The starting design was a 78-residue minibinder modelled against an AraC-like DNA-binding protein, resting on the target mainly through its fourth and fifth helices. All structures and outcomes described here were computed, and none was measured in an experiment.

Target sequence: MKQSISLNAARAFIEAHFDEPVTLAQLAALSALSVSRFATVFRQQYGSSPYRYLCGLRIQRAQTLLLEGMPGSVVATEVGFFDQSHFGRHFKRCCGMTPSMFIARAGANAEKQGGAGQATAPRSASAITSSC

Starting design: QNLESKKELKAFDKKFKKFRKKHPKDYQRFLRRMGISAEQAAKLGEPTSAAFDVFFEFLWYLEDEGVDDPSLEDYWLP

Here is the predicted structure of the unmutated complex.
């Protein structure tokens, strides 16, 4: 019987601490693996790098905060980025658009949804994808 | 564990050398931040388990700095 490698502690740490500094060494240590082994196994199991997983959680939280009206400069540090410049680069990499474009697109979608409130509103499937 | 075979270490070493050339100023900043001396850095030219660990630490550093290189995720692949 072979024991499989468990990454649950590292994943749980990322999920609990994504808005704080996180190091690759911390995650590897939680898994009792070397840095290189951890990175390899993590990508095999989760389909993304450990950094991309962390960044995804930060950006997901950032999207919520932006839509609630929090200024981008405050959102950046709130979700764990050093400053607004770092936040903007990661946001664009992750979402494919700037935070400003994301907010504008969300407003446009809300207007379409309000205008398409009729039962057979077929045009909701515009080229504006929902997976930002 | 399947201790990164010599074949795997050579493949990652090739990627590491290419990547250092692509981001030379970032690599020098990374070495300083990690406290890696010039003597230690010279040893990273060998395809060892230690160099392999440093390779991923450098990738993490570049991601965390927000370096504008859309290929970064590809280097995380085995």
């Amino acid at each position: 019987m072979k024991q499989s490698i468990s990454l649950n502690a590292a994943r749980a740490f990322i999920e609990a601490h994504f808005d704080e500094p996180v190091t690759l060494a911390q995650l590897a240590a939680l898994s009792a693996l070397s840095v290189s082994r951890f990175a390899t196994v993590f990508r095999q199991q989760y389909g993304s790098s450990p950094y991309r997983y962390l960044c995804g959680l930060r950006i997901q939280r950032a999207q919520t905060l932006l839509l609630e009206g929090m200024p981008g400069s405050v959102v950046a540090t709130e979700v764990g980025f050093f400053d607004q410049s770092h936040f903007g680069r990661h946001f664009k990499r992750c979402c494919g658009m700037t935070p400003s474009m994301f907010i504008a697109r969300a407003g446009a979608n809300a207007e379409k949804q309000g205008g398409a409130g009729q039962a057979t509103a077929p045009r909701s499937a515009s080229a504006i994808t929902s997976s930002c | 564990q399947n201790l990164e075979s010599k074949k795997e270490l050579k493949a990652f070493d090739k990627k590491f050398k290419k990547f250092r050339k692509k981001h030379p100023k970032d690599y020098q900043r990374f070495l300083r931040r990690m406290g890696i001396s010039a003597e230690q850095a010279a040893k990273l030219g060998e395809p060892t388990s230690a160099a392999f660990d440093v390779f991923f630490e450098f990738l993490w550093y570049l991601e965390d700095e927000g370096v504008d290189d859309p290929s970064l995720e590809d280097y995380w692949l085995p």

On the binder's helix 4, W60 lay against a largely hydrophobic target patch including L24, P50, Y51 and L54. Binder D53 hydrogen-bonded to target S36, while binder residues 63 to 65 reached target Y51, R89, H90 and R93. On helix 5, binder E73 and W76 met the surface around target R43 and S49. This design was the first lead.

## Step 1: G66Q

Binder G66, in the loop after helix 4, only grazed target R89 and H90. Replacing it with glutamine gave a large predicted loss. Q66 lay against target R89, but the backbone hydrogen bonds from binder E63 to target H90 and from binder E65 to target R89 disappeared. Glycine may permit a turn that positions the helix end for those bonds.

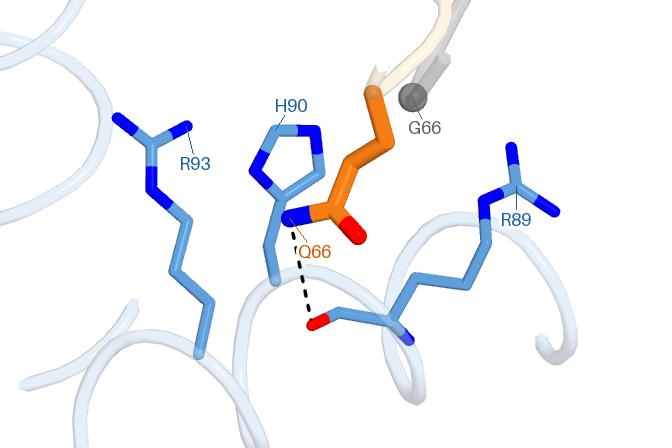
G66Q near target R89, H90 and R93, with the old side chain gray, the new one orange and target residues blue. Here and below, any dashes link polar atoms that lie close in one sampled model; a bond that most other predictions lack is treated as absent in the text.

## Step 2: D69S

Serine replaced binder D69, a loop residue with no consistent target contact. The mutation was predicted to destabilize the complex severely, and the variant could not be placed reliably on the target. Direct contacts did not explain this, although the aspartate may help shape the binder's own loop.

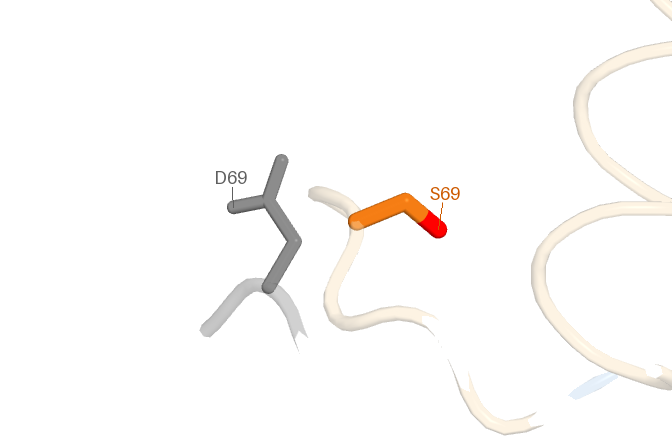
D69S, with the variant laid onto the earlier design's pose and no target residue near enough to draw.

## Step 3: D64Q

Near the end of helix 4, binder D64 touched and hydrogen-bonded to target Y51. Changing it to glutamine was predicted to stabilize the complex, and this variant became the current lead. Q64 stayed against target Y51, exchanging the hydrogen bond there for one from its backbone to target H90. Among other shifts, binder E63 gained a hydrogen bond to target S49 and lost its salt bridge with target R93. The longer, neutral side chain, which generally suits helices better than aspartate, may have seated this segment more favorably.

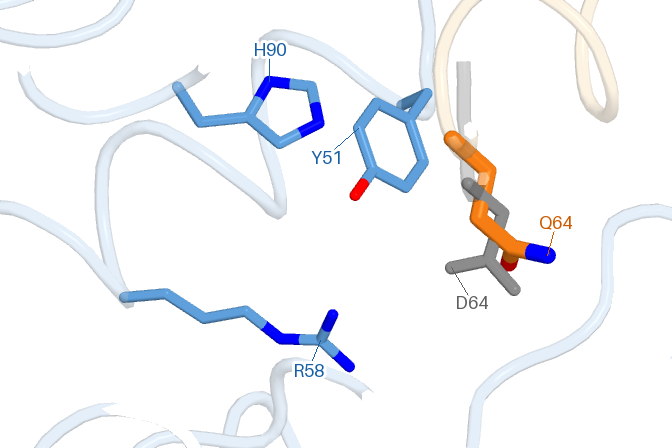
D64Q with target Y51, R58 and H90.

## Step 4: E65D

Binder E65 hydrogen-bonded to target H86 and, through its backbone, to target R89. Shortening it to aspartate was predicted to be harmless but offered no advantage, so E65 stayed. D65 made both bonds, suggesting that either acid could serve at this helix end.

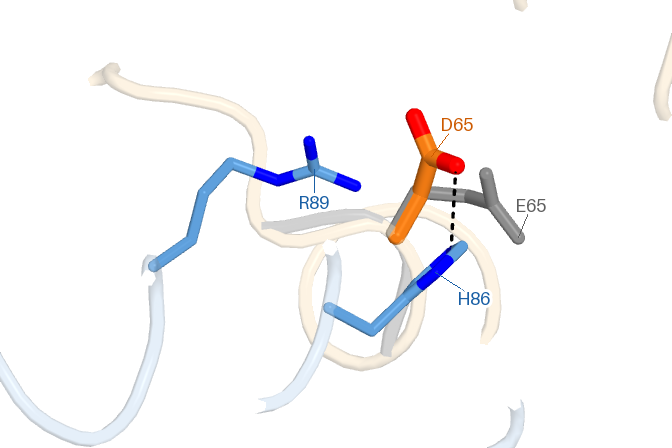
E65D with target H86 and R89.

## Step 5: F56L

Leucine replaced binder F56, whose ring extended from helix 4 onto target S36, A39 and T40. The result was a predicted loss. L56 still touched target S36 and A39 but met V35 in place of T40. A branched side chain probably covered this stretch of target helix less well than a broad, flat ring.

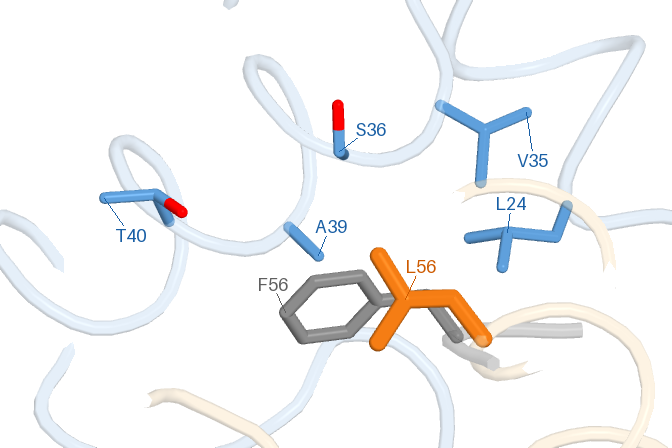
F56L with target L24, V35, S36, A39 and T40.

## Step 6: F56Y

The same binder phenylalanine, lying over target S36, A39 and T40, was next changed to tyrosine. Predicted stability was about the same, and the current lead kept F56. Y56 retained target S36 and A39 but not T40. Since leucine had also lost that contact, the aromatic ring seemed to matter more than reaching the threonine.

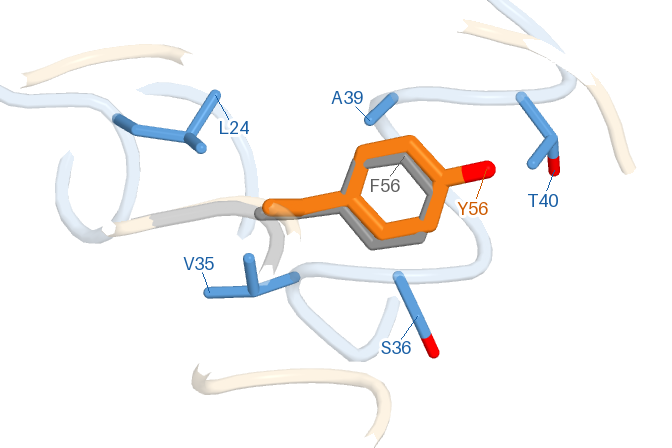
F56Y with target L24, V35, S36, A39 and T40.

## Step 7: E63Y

Binder E63 formed a salt bridge with target R52, hydrogen-bonded to target S49 and touched target Y51, while its backbone bonded to target H90. Tyrosine here was predicted to be very harmful. Y63 lay against target Y51 and H90 and kept the backbone bond, but both polar side-chain interactions were gone. Aromatic contact apparently could not replace a carboxylate beside the target's arginine and serine.

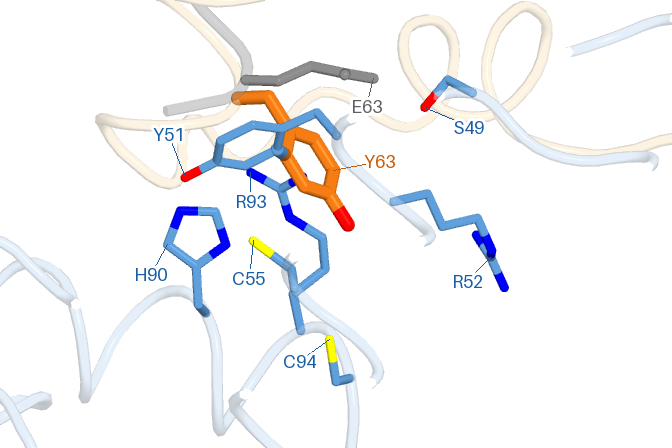
E63Y among target residues including S49, Y51, R52, H90 and R93.

## Step 8: Q64H

Histidine replaced binder Q64, which rested on target Y51 and made a backbone hydrogen bond to target H90. This was predicted to destabilize the complex. H64 gave up both contacts and touched target F82 instead, and binder E63 lost its bond to target S49. The rigid ring may have fitted this site less readily than flexible glutamine.

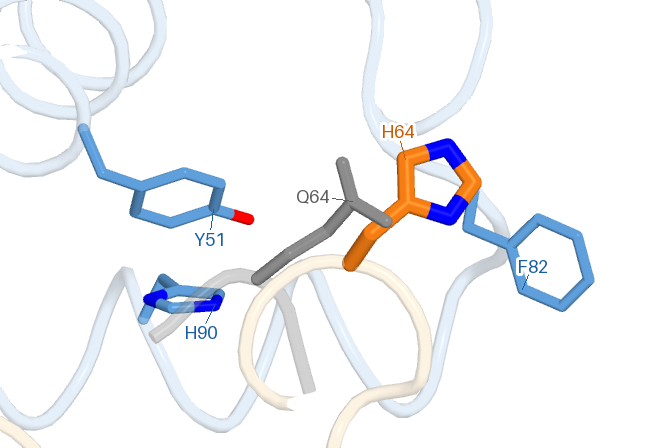
Q64H with target Y51, F82 and H90.

## Step 9: W76Y

On helix 5, binder W76 contacted target A39, R43, S49 and P50. Substituting tyrosine brought a predicted gain, and the mutation joined D64Q in the current lead. Y76 kept all of those contacts except target P50 and added a backbone hydrogen bond to target T40. The smaller ring may have let the binder's backbone approach while still covering the site.

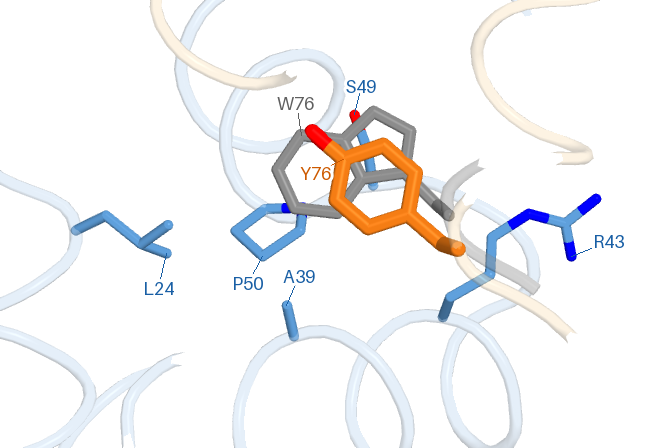
W76Y with target L24, A39, R43, S49 and P50.

## Step 10: E4L and F52A

Binder E4, in the N-terminal loop, became leucine, and binder F52, on helix 4, became alanine. Both original residues only brushed target S36. Together the mutations were predicted to be helpful, and both were carried forward.

L4 settled against target S36 and R37, whereas A52 remained marginal. Binder N2 gained hydrogen bonding to target S34, including a link between the two backbones, and binder Y76 reached target P50. Leucine may have anchored the N-terminus, and removing the phenylalanine may have made room, but neither mutation was tested alone.

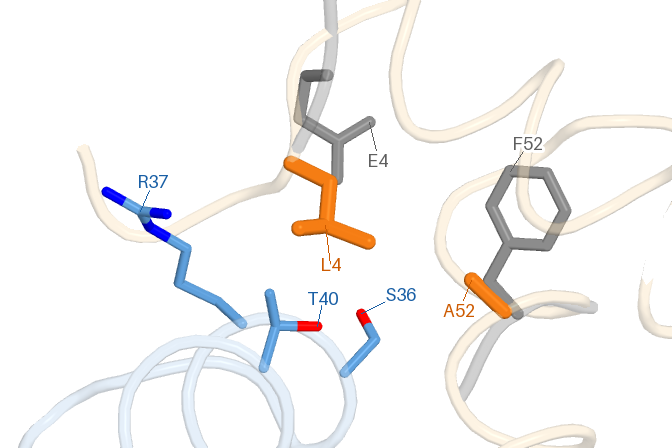
E4L and F52A with target S36, R37 and T40.

## Step 11: S49Q and L77N

Glutamine replaced binder S49, which skimmed target S36 from helix 4, and asparagine replaced binder L77, a loop residue lying against target R43. The pair was predicted to be neutral and was not kept. Q49 hydrogen-bonded to target S34 and S36, but N77 scarcely reached target R43. Backbone bonds from binder E73 to target R43 and from binder Y76 to target T40 were also lost. Gains at one site may have offset losses at the other.

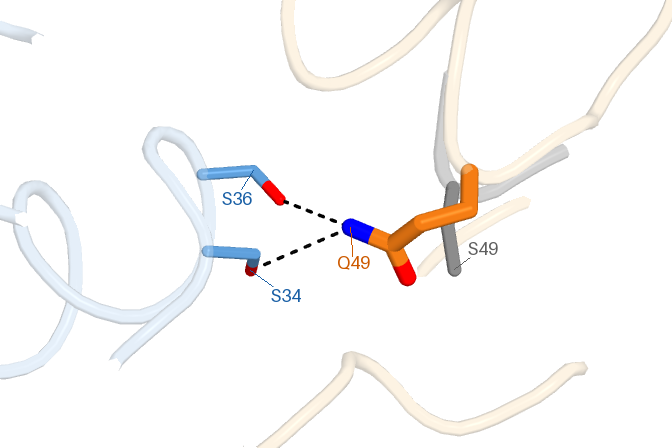
Binder S49Q with target S34 and S36.

## Step 12: A52Q

Binder A52, in marginal contact with target S36, was changed to glutamine. Neither a gain nor a loss was predicted, and alanine remained. Q52 engaged that serine just as little, consistent with a position that contributed little direct contact.

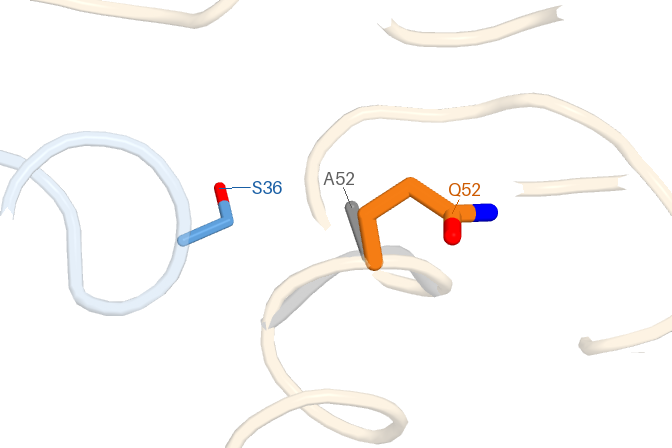
Binder A52Q with target S36.

## Step 13: Q64P

Proline was placed at binder position 64, where glutamine touched target Y51 and bonded through its backbone to target H90. The mutation was predicted to be harmful. P64 preserved both contacts, but the surrounding interface shifted. Despite new contacts elsewhere, binder W60 lost target L27, binder E63 lost its bond to target S49, and binder E73 lost its backbone bond to target R43. Proline's constrained backbone may have distorted the end of helix 4.

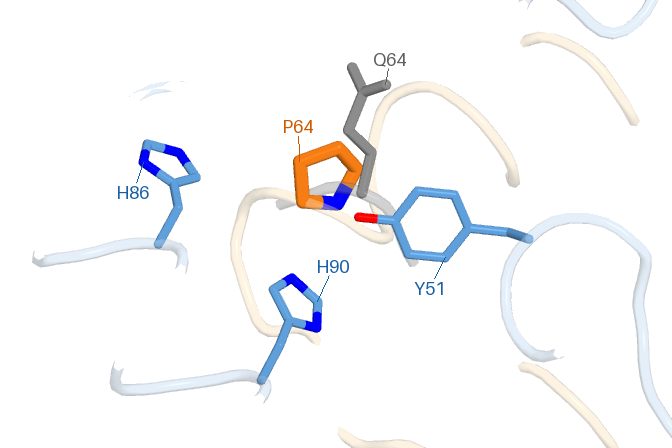
Q64P with target Y51, H86 and H90.

## Step 14: E57M

Binder E57, on helix 4, lay against target L24 and V35. Methionine left predicted stability essentially unchanged and was not adopted. M57 made only glancing contact with both residues, so its greater hydrophobicity apparently went unused.

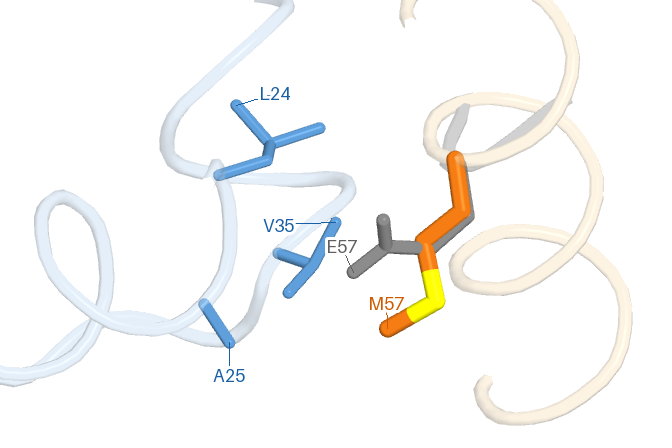
E57M with target L24, A25 and V35.

## Step 15: S49N

Asparagine replaced binder S49, which sat at the fringe of the interface near target S36. The change was predicted to be harmless, with no gain over the current lead, so serine stayed. N49 remained peripheral, and binder Y76 lost its backbone bond to target T40, suggesting that this bond was not essential by itself.

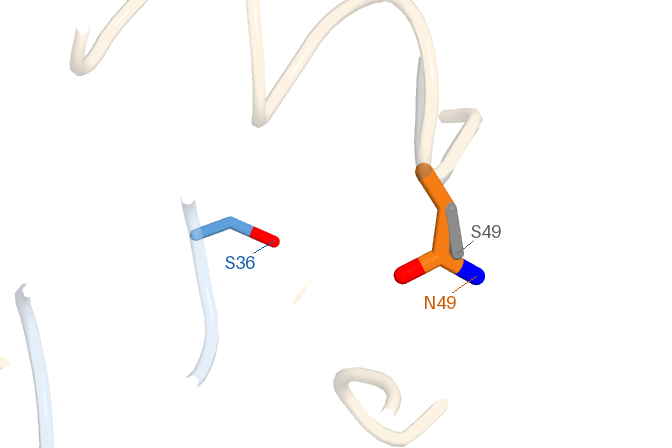
Binder S49N with target S36.

## Step 16: F56N and Y76Q

Binder F56, resting on target S36 and A39, became asparagine. Binder Y76, which touched target A39, R43, S49 and P50 and bonded to target T40, became glutamine. A large predicted loss followed. N56 retained only target S36, Q76 had no consistent contact, and the binder's N-terminus lost contacts with target S34 and S36. Smaller polar side chains probably could not cover the surface around target A39, although the loss could not be assigned to either mutation alone.

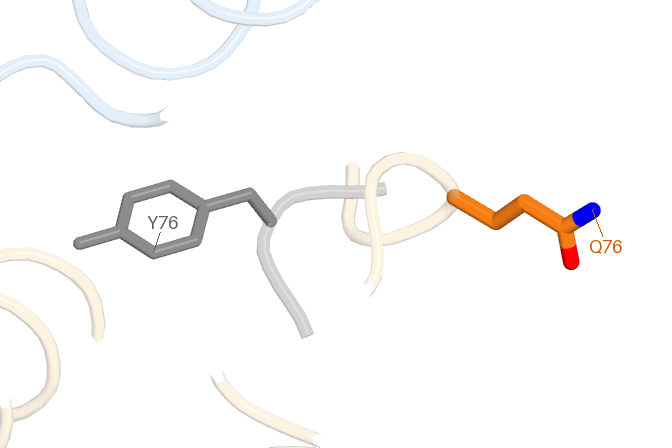
Y76Q, with the old binder laid onto the new pose and no target residue near enough to draw.

## The final design and the target's preferences

The best design was the lead from step 10, carrying E4L, F52A, D64Q and W76Y. It showed a large predicted gain over the start, and its interface was modelled with confidence.

Final design: QNLLSKKELKAFDKKFKKFRKKHPKDYQRFLRRMGISAEQAAKLGEPTSAAADVFFEFLWYLEQEGVDDPSLEDYYLP

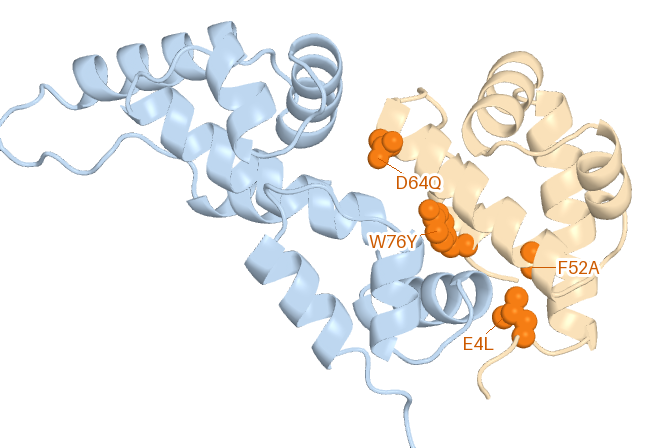
The final complex, with the target pale blue, the binder pale orange and side chains that differ from the start as orange spheres.

The predictions favored an aromatic core. Binder W60 covered the hydrophobic patch around target L24, P50 and Y51, though it was never varied. Binder position 56 favored phenylalanine or tyrosine over leucine against target S36 and A39, and position 76 favored tyrosine over tryptophan beside target R43.

Around that core, the predictions favored glutamate at binder position 63, facing target S49 and R52, glutamine at 64 against target Y51, and either acid at 65 near target H86. Binder D53 bonded to target S36 and binder E73 paired with target R43 and R52, but neither was mutated. Leucine at binder position 4 and alanine at 52 were favored as a pair, while the single substitutions at 49 and 57 made little difference.

The predictions argued against tyrosine at binder position 63, histidine or proline at 64, and exchanging the rings at both 56 and 76 for amides. They also favored keeping binder G66 and D69, loop residues whose replacement caused large predicted losses even though they had little or no contact with the target.